Engineer: The target is 4a-hydroxytetrahydrobiopterin dehydratase from Pseudomonadota: MTQAREEDTDIATPVAYKPVLNQRFDFGNYVETRRFLDQLAKLSRREDYYPNLSFGKTYVVVSIDAEGLATLDRRVSAFTSEMETLAVASGKV

The starting design is a 67-residue minibinder: EEKKINLRWYIEFMEAFEKILKKAKNAKGWAAMLAAFEEFLTQGPDPGPPEAMEQMLKMMKEALKND

This is the structural model for those sequences.
């Protein structure tokens, strides 16, 4: 509840300074890219976690900020590792 | 860095389009339109702020009501 006590040692603000995750996946064509997006949508529904995206015909960048990483850690979620598996399965290059 | 869209909004967008496809007599025509629309969304310099995505989703939901 009172997080201030845990972060009194801050400046090093422990969690807030973790790098955001920006993970780029490249694919051979639009079909593969769309397949990954569809599978990522299913993963997000299951895990009840929805990252931010930037994508084109042959790439997807998935972004998770510090708050999102803390949420996934608190839930003991394998979201990021499962996301990588989905990208490989969809044809990432 | 470019502005990003949230995956939840993307999912709602795609679900709205999928419902349109299921209602359409010419499903191939709608599938082609969806592919072009999604390509347009992903090729722009920015997909826009979340507000723009909300407006697009609202417009699609309104189109579904008219059927």
């Amino acid at each position: 509840m009172t997080q201030a006590r845990e972060e009194d040692t801050d400046i090093a603000t422990p969690v807030a300074y973790k790098p955001v995750l920006n993970q780029r996946f490249d694919f051979g064509n639009y079909v593969e890219t769309r397949r990954f997006l569809d599978q990522l949508a299913k993963l997000s529904r299951r895990e009840d976690y929805y990252p931010n995206l930037s994508f084109g015909k042959t790439y997807v960048v998935v972004s998770i900020d510090a708050e999102g990483l803390a949420t996934l850690d608190r839930r003991v979620s394998a979201f990021t590792s499962e996301m990588e598996t989905l990208a490989v399965a969809s044809g990432k290059v | 860095e470019e502005k990003k869209i949230n995956l939840r909004w993307y999912i709602e967008f795609m679900e709205a389009f999928e419902k349109i496809l299921k209602k359409a007599k010419n499903a191939k025509g709608w599938a082609a339109m969806l592919a072009a629309f999604e390509e347009f969304l992903t090729q722009g310099p920015d997909p826009g702020p979340p507000e723009a995505m909300e407006q697009m989703l609202k417009m699609m939901k309104e189109a579904l009501k008219n059927d």

How does it sit?

Analyst: All structures and binding outcomes here are model predictions, and experiments might show otherwise. The binder's opening loop follows a target strand, with backbone hydrogen bonds from I5 and L7 to target L53 and P51, while N6 bonds to target Y50 and N52. On binder helix 1, L7, Y10 and I11 cover target L37, L40, A41, Y50 and F55. Binder E15, E38 and E39 form salt bridges with target R45, R34 and K57, respectively.

Engineer: Which way does K4H/E38T move binding?

Analyst: Neither way, by prediction, so the starting design remains our template. In the opening loop, K4 rests against target N52, L53 and S63, whereas H4 only grazes that sheet. On helix 2, T38 gives up the bridge to target R34. The pose shifts and binder K3 gains a backbone hydrogen bond to target S54, perhaps compensating.

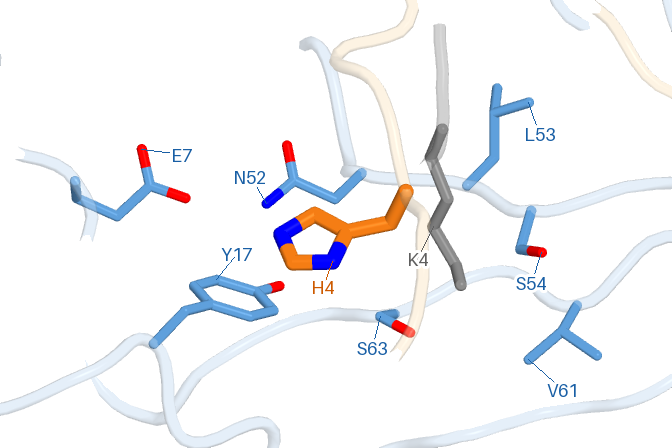
K4H, with the old side chain gray, the new one orange and target residues, including N52, L53 and S54, blue. In every panel, a dashed line is a polar contact in that particular model; some don't hold up in repeat predictions, and the text doesn't count them.

Engineer: Is K4H/A35S a stronger or weaker candidate?

Analyst: Neither; predicted binding is equivalent, and the template stays. Histidine again only brushes the target sheet, while binder position 35, on helix 2, makes no lasting contact with either side chain.

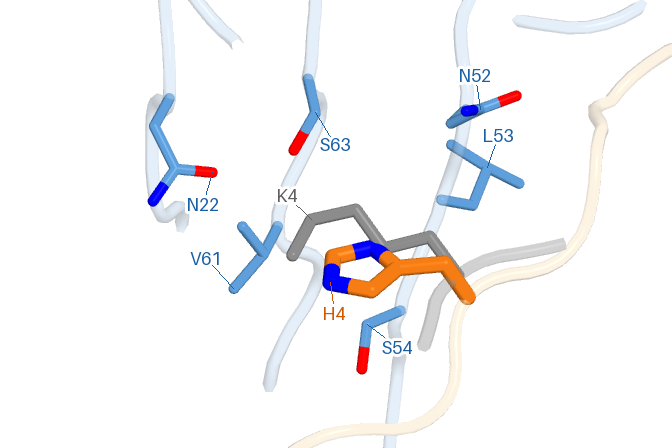
K4H beside target L53, S54 and S63.

Engineer: Does binding drop with K4F/P45S?

Analyst: No, it is predicted to climb, and this becomes the template. F4 keeps lysine's partners and adds target S54 and V61, plausibly because a flat ring covers the sheet well. Binder K3 bonds to target S54 and T42 reaches target K57, though L7 leaves target Y50. Loop position 45 stays off the target, but its share cannot be separated.

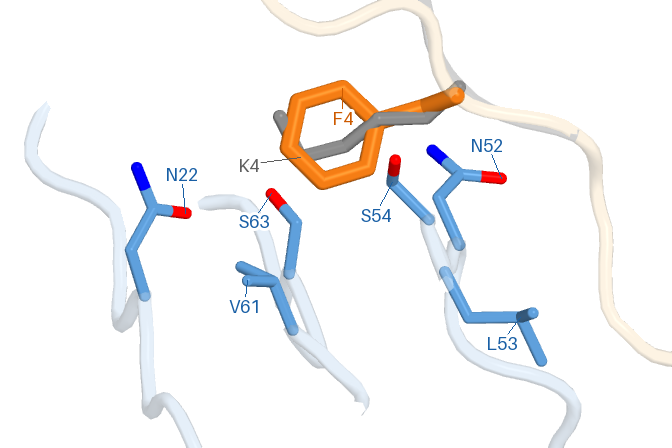
K4F with target N52, L53, S54, V61 and S63.

Engineer: Pick a word for F4W/L7M: stronger or weaker?

Analyst: Neither; modelled binding is about equal, so the template stands. The larger W4 touches the same residues as F4. On helix 1, M7 keeps leucine's contacts with target L40, P51 and L53 and adds A41 and Y50, without a net benefit for the pair.

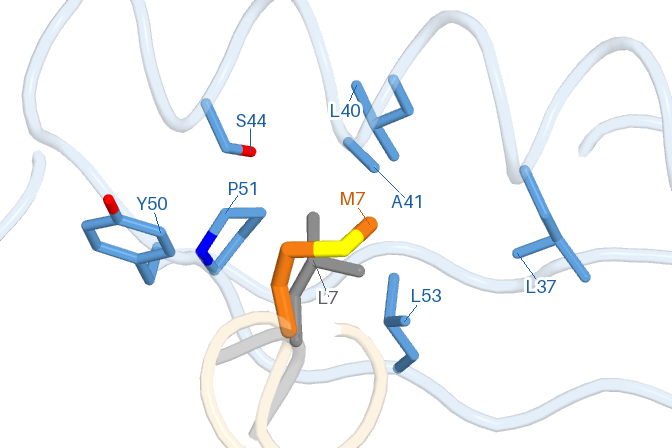
L7M among target L40, A41, Y50, P51 and L53.

Engineer: Should L7M/A27P count as a downgrade?

Analyst: No, a predicted upgrade, and both mutations carry forward. Flexible methionine again reaches target A41 and Y50, while binder Y10 gains target L53 and I11 gains target R45. P27 has no steady target contact but might stiffen the start of helix 2. Since M7 also appears in the previous tie, it cannot simply take the credit.

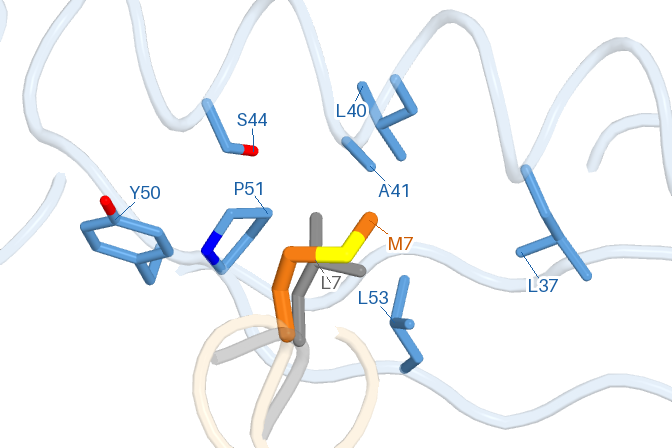
L7M with target L37, L40, A41 and Y50.

Engineer: In which direction does E15N/E38K take binding?

Analyst: Downward in the prediction, so the template stays. The glutamates on helices 1 and 2 lose their bridges to target R45 and R34, along with E38's hydrogen bond to target Y30. Neutral asparagine and positive lysine are presumably poorer partners for arginines. Binder E39 also parts from target K57, and L41 and T42 from target F55.

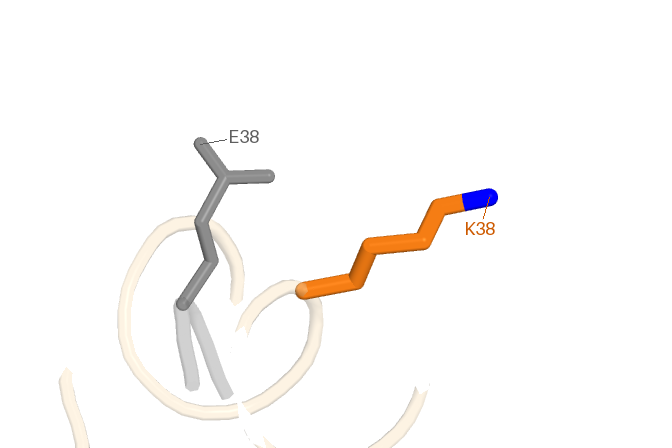
E38K, with the old binder laid onto the new pose.

Engineer: Would K3E/R8N be a stronger or weaker candidate?

Analyst: Weaker, the model suggests, and it is set aside. E3 keeps the loop's backbone bond to target S54, and N8 on helix 1 still lies against target Y50. Binder Y10 loses target L53, but the contacts at the mutated sites do not explain the decline.

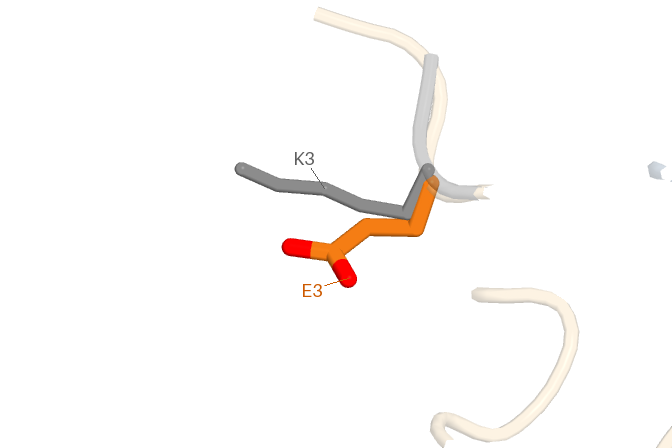
Close-up of binder mutation K3E.

Engineer: Judge I11S/D46P: does binding fall?

Analyst: No, computed binding rises, giving a new template. On helix 1, I11 lies against target A41, R45 and Y50; the small, polar S11 instead hydrogen-bonds to R45. Loop position 46 stays off the target, but nearby G44 gains backbone bonds to target S54 and F55. Binder K3 loses its bond to target S54, and F4 leaves target V61.

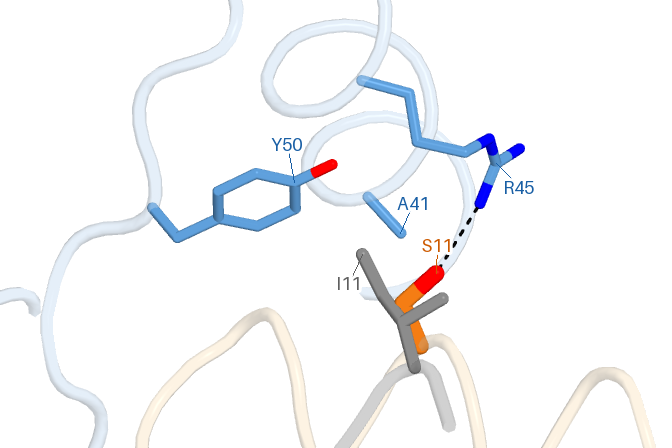
I11S beside target A41, R45 and Y50.

Engineer: Stronger or weaker for S11I?

Analyst: Much weaker, by prediction, so serine stays. Isoleucine regains its old packing and binder F4 regains target V61, but the hydrogen bond to target R45 and binder G44's backbone bonds vanish. This reversal isolates position 11: with P46 present, serine matters greatly, perhaps by letting the binder settle differently.

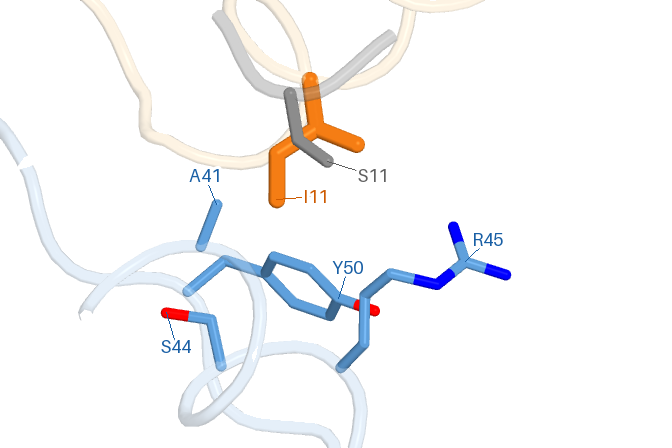
S11I with target A41, S44, R45 and Y50.

Engineer: Is S11Q/L41I a step down from the template?

Analyst: Yes, a large predicted one, and neither mutation is kept. Q11 rests on target A41 instead of bonding to R45, and binder G44 again loses its bonds. I41 on helix 2 still meets target F55, and binder E2 gains a bond to target S54. Polarity alone seems insufficient at position 11.

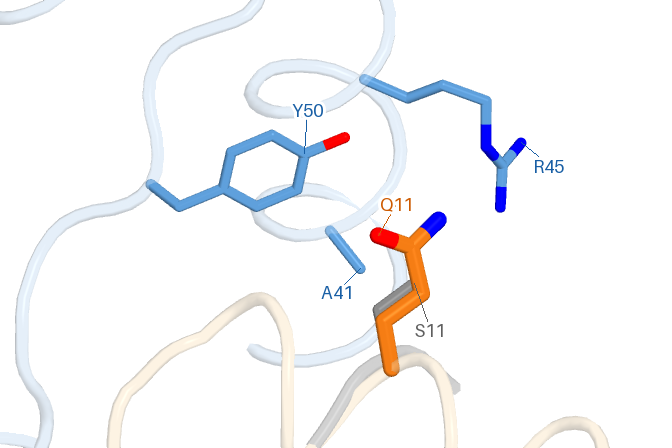
S11Q near target A41, R45 and Y50.

Engineer: Which way does binding go with Y10F/S11T?

Analyst: Downward, as modelled, leaving the template unchanged. On helix 1, F10 keeps tyrosine's contacts with target L37, L53 and F55. T11 has a hydroxyl, yet only skims target A41, R45 and Y50. Its extra methyl may hinder the hydrogen bond, though Y10F could also contribute.

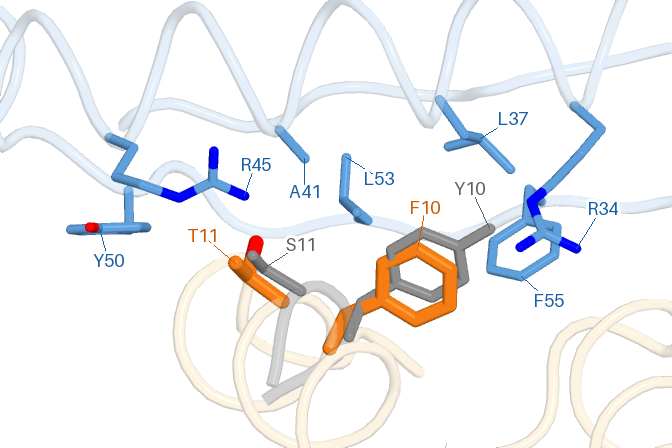
Y10F/S11T with target L37, A41, R45, Y50, L53 and F55.

Engineer: Does E38D make a stronger or weaker candidate?

Analyst: A weaker one, by prediction, so glutamate stays. Aspartate keeps the hydrogen bond and packing with target Y30 and the bridge to R34. The contacts offer no explanation, although a shorter reach might strain their geometry.

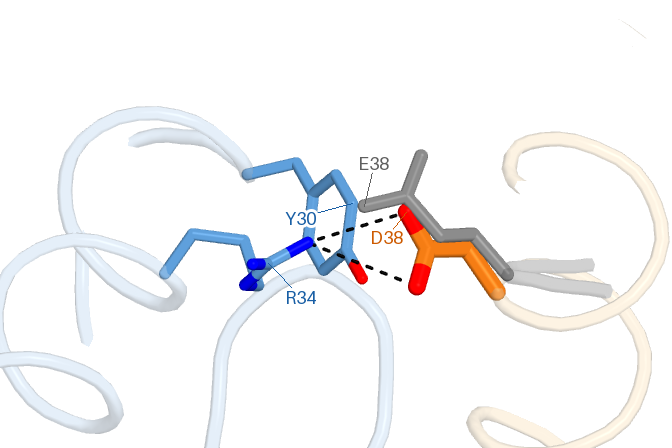
E38D beside target Y30 and R34.

Engineer: Does N6D/R8V lower binding?

Analyst: Yes, predicted binding falls sharply, and the template stands. Binder N6 bonds to target N52 and the Y50 backbone, while R8 leans on that tyrosine. The variant cannot be placed reliably, so its contacts are unknown. Aspartate lacks asparagine's hydrogen-bond donor, which is one possible cause.

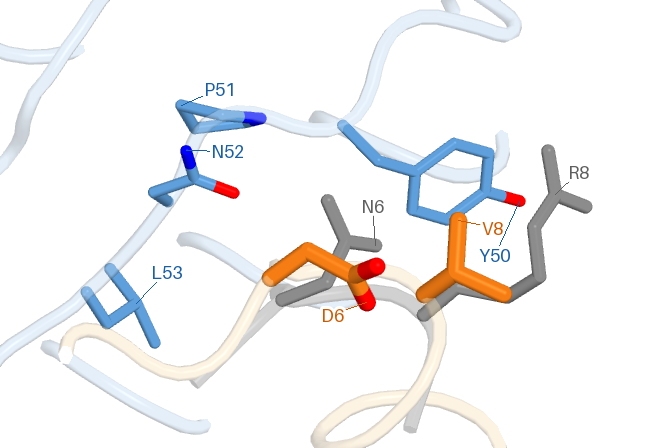
N6D/R8V with target Y50, P51, N52 and L53.

Engineer: Which word fits K3G, stronger or weaker?

Analyst: Weaker in the model, so lysine remains. Both residues merely graze target L53 and S54, and binder F4 regains target V61. Contacts do not account for the loss; glycine may make the opening loop too flexible.

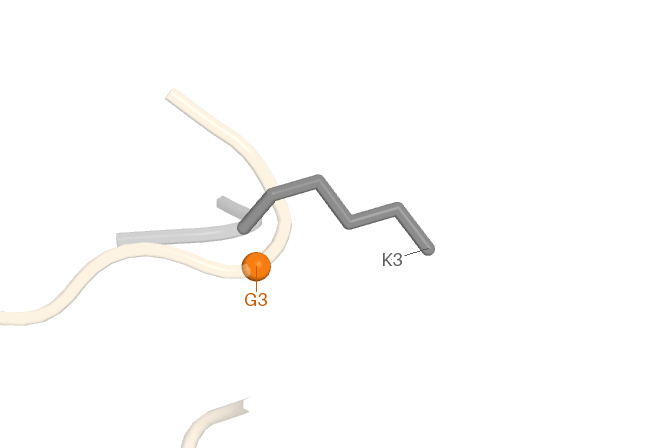
Close-up of binder mutation K3G.

Engineer: Would you call M60V a downgrade?

Analyst: No, a computed upgrade, and it joins the template. Position 60, on helix 3, has no stable target contact before or after. Binder I5 picks up target F55, so altered packing within the binder may help indirectly.

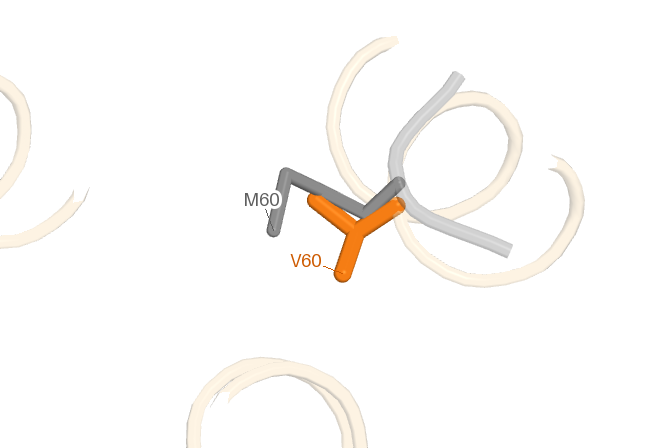
Close-up of binder mutation M60V.

Engineer: What direction does binding take with L41M/G44V?

Analyst: It is expected to deteriorate, so the template holds. M41 touches target F55 as leucine does, but V44 loses the loop's backbone bonds to target S54 and F55, and binder I5 leaves F55 too. The loop may need a conformation that glycine adopts more easily than valine.

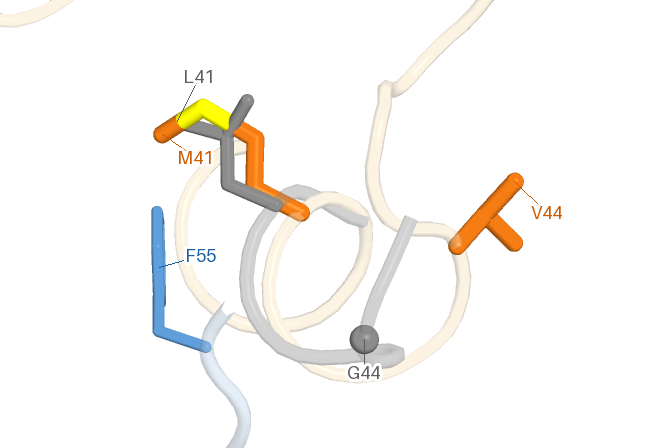
L41M/G44V near target F55, with the old binder laid onto the new pose.

Engineer: Is S11I/P49M a stronger or weaker prospect?

Analyst: Far weaker, the prediction suggests, and it is not kept. I11 again trades the hydrogen bond to target R45 for packing, while loop position 49 stays off the target. Binder E18 loses a bridge to target R34, and I5 loses target F55. New bonds from binder K3 and Y10 to target S54 and R34 apparently cannot compensate.

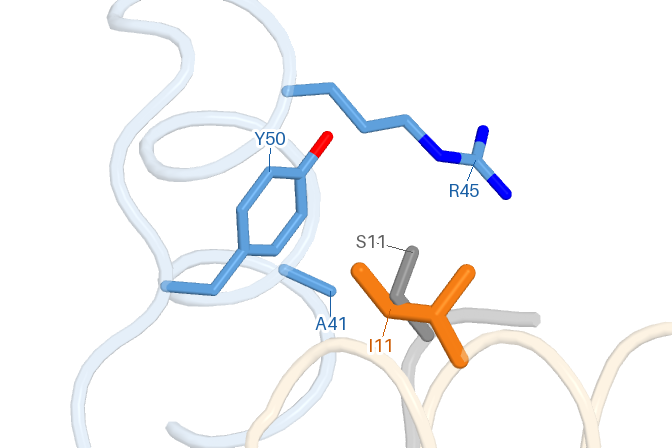
S11I beside target A41, R45 and Y50.

Engineer: Judge I5F/N6I: does binding drop?

Analyst: Yes, steeply in the prediction, and the template stays. No dependable placement emerges. In the template, I5 pairs with the backbone of target L53 and touches F55, while N6 bonds to target Y50 and N52. Isoleucine cannot make asparagine's side-chain hydrogen bonds, and the bulkier F5 may also interfere.

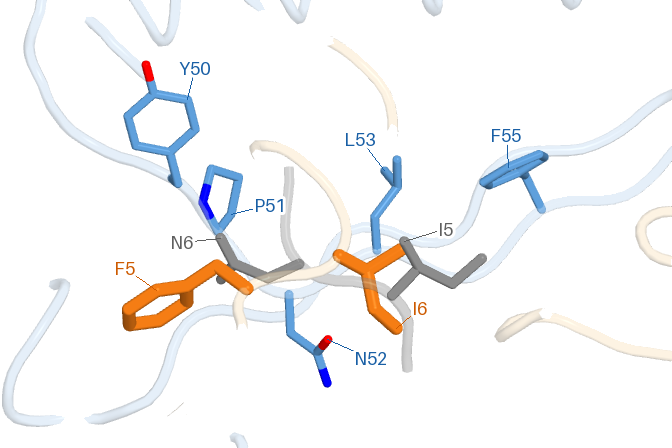
I5F/N6I with target Y50, P51, N52, L53 and F55.

Engineer: Which design comes out best overall?

Analyst: The one carrying K4F/L7M/I11S/A27P/P45S/D46P/M60V, predicted to bind far better than the start, with a confidently modelled interface: EEKFINMRWYSEFMEAFEKILKKAKNPKGWAAMLAAFEEFLTQGSPPGPPEAMEQMLKMVKEALKND

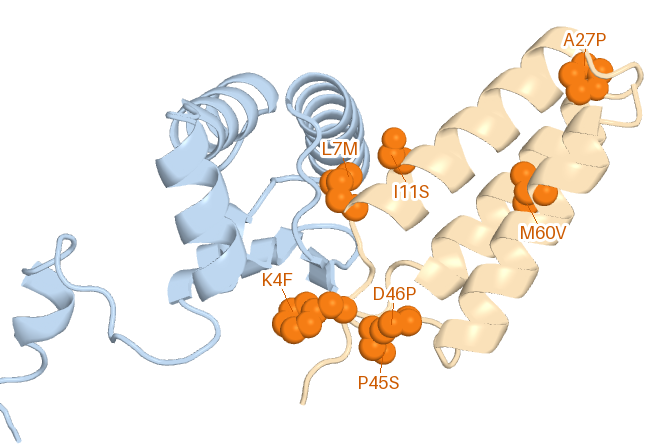
The final complex, with the target pale blue, the binder pale orange and side chains that differ from the start as orange spheres.

Engineer: What does this target want from a binder?

Analyst: The predictions favor backbone hydrogen bonds along target P51 to F55, supplied by binder I5, M7 and G44, with N6 adding polar bonds. Around these they favor hydrophobic cover: a ring at binder position 4 on the sheet, M7 against target L40, A41 and Y50, and Y10 and L41 on target F55. F4 and M7 arrive with other mutations, so their individual value is uncertain.

The clearest preferences are serine at binder position 11, bonding to target R45, and glutamate over aspartate at 38, facing target Y30 and R34. Valine at 60 helps from outside the interface. The predictions disfavor larger residues at 11, glycine at 3, and variants that replace N6 or G44 or put lysine at 38, though those last changes come only in pairs.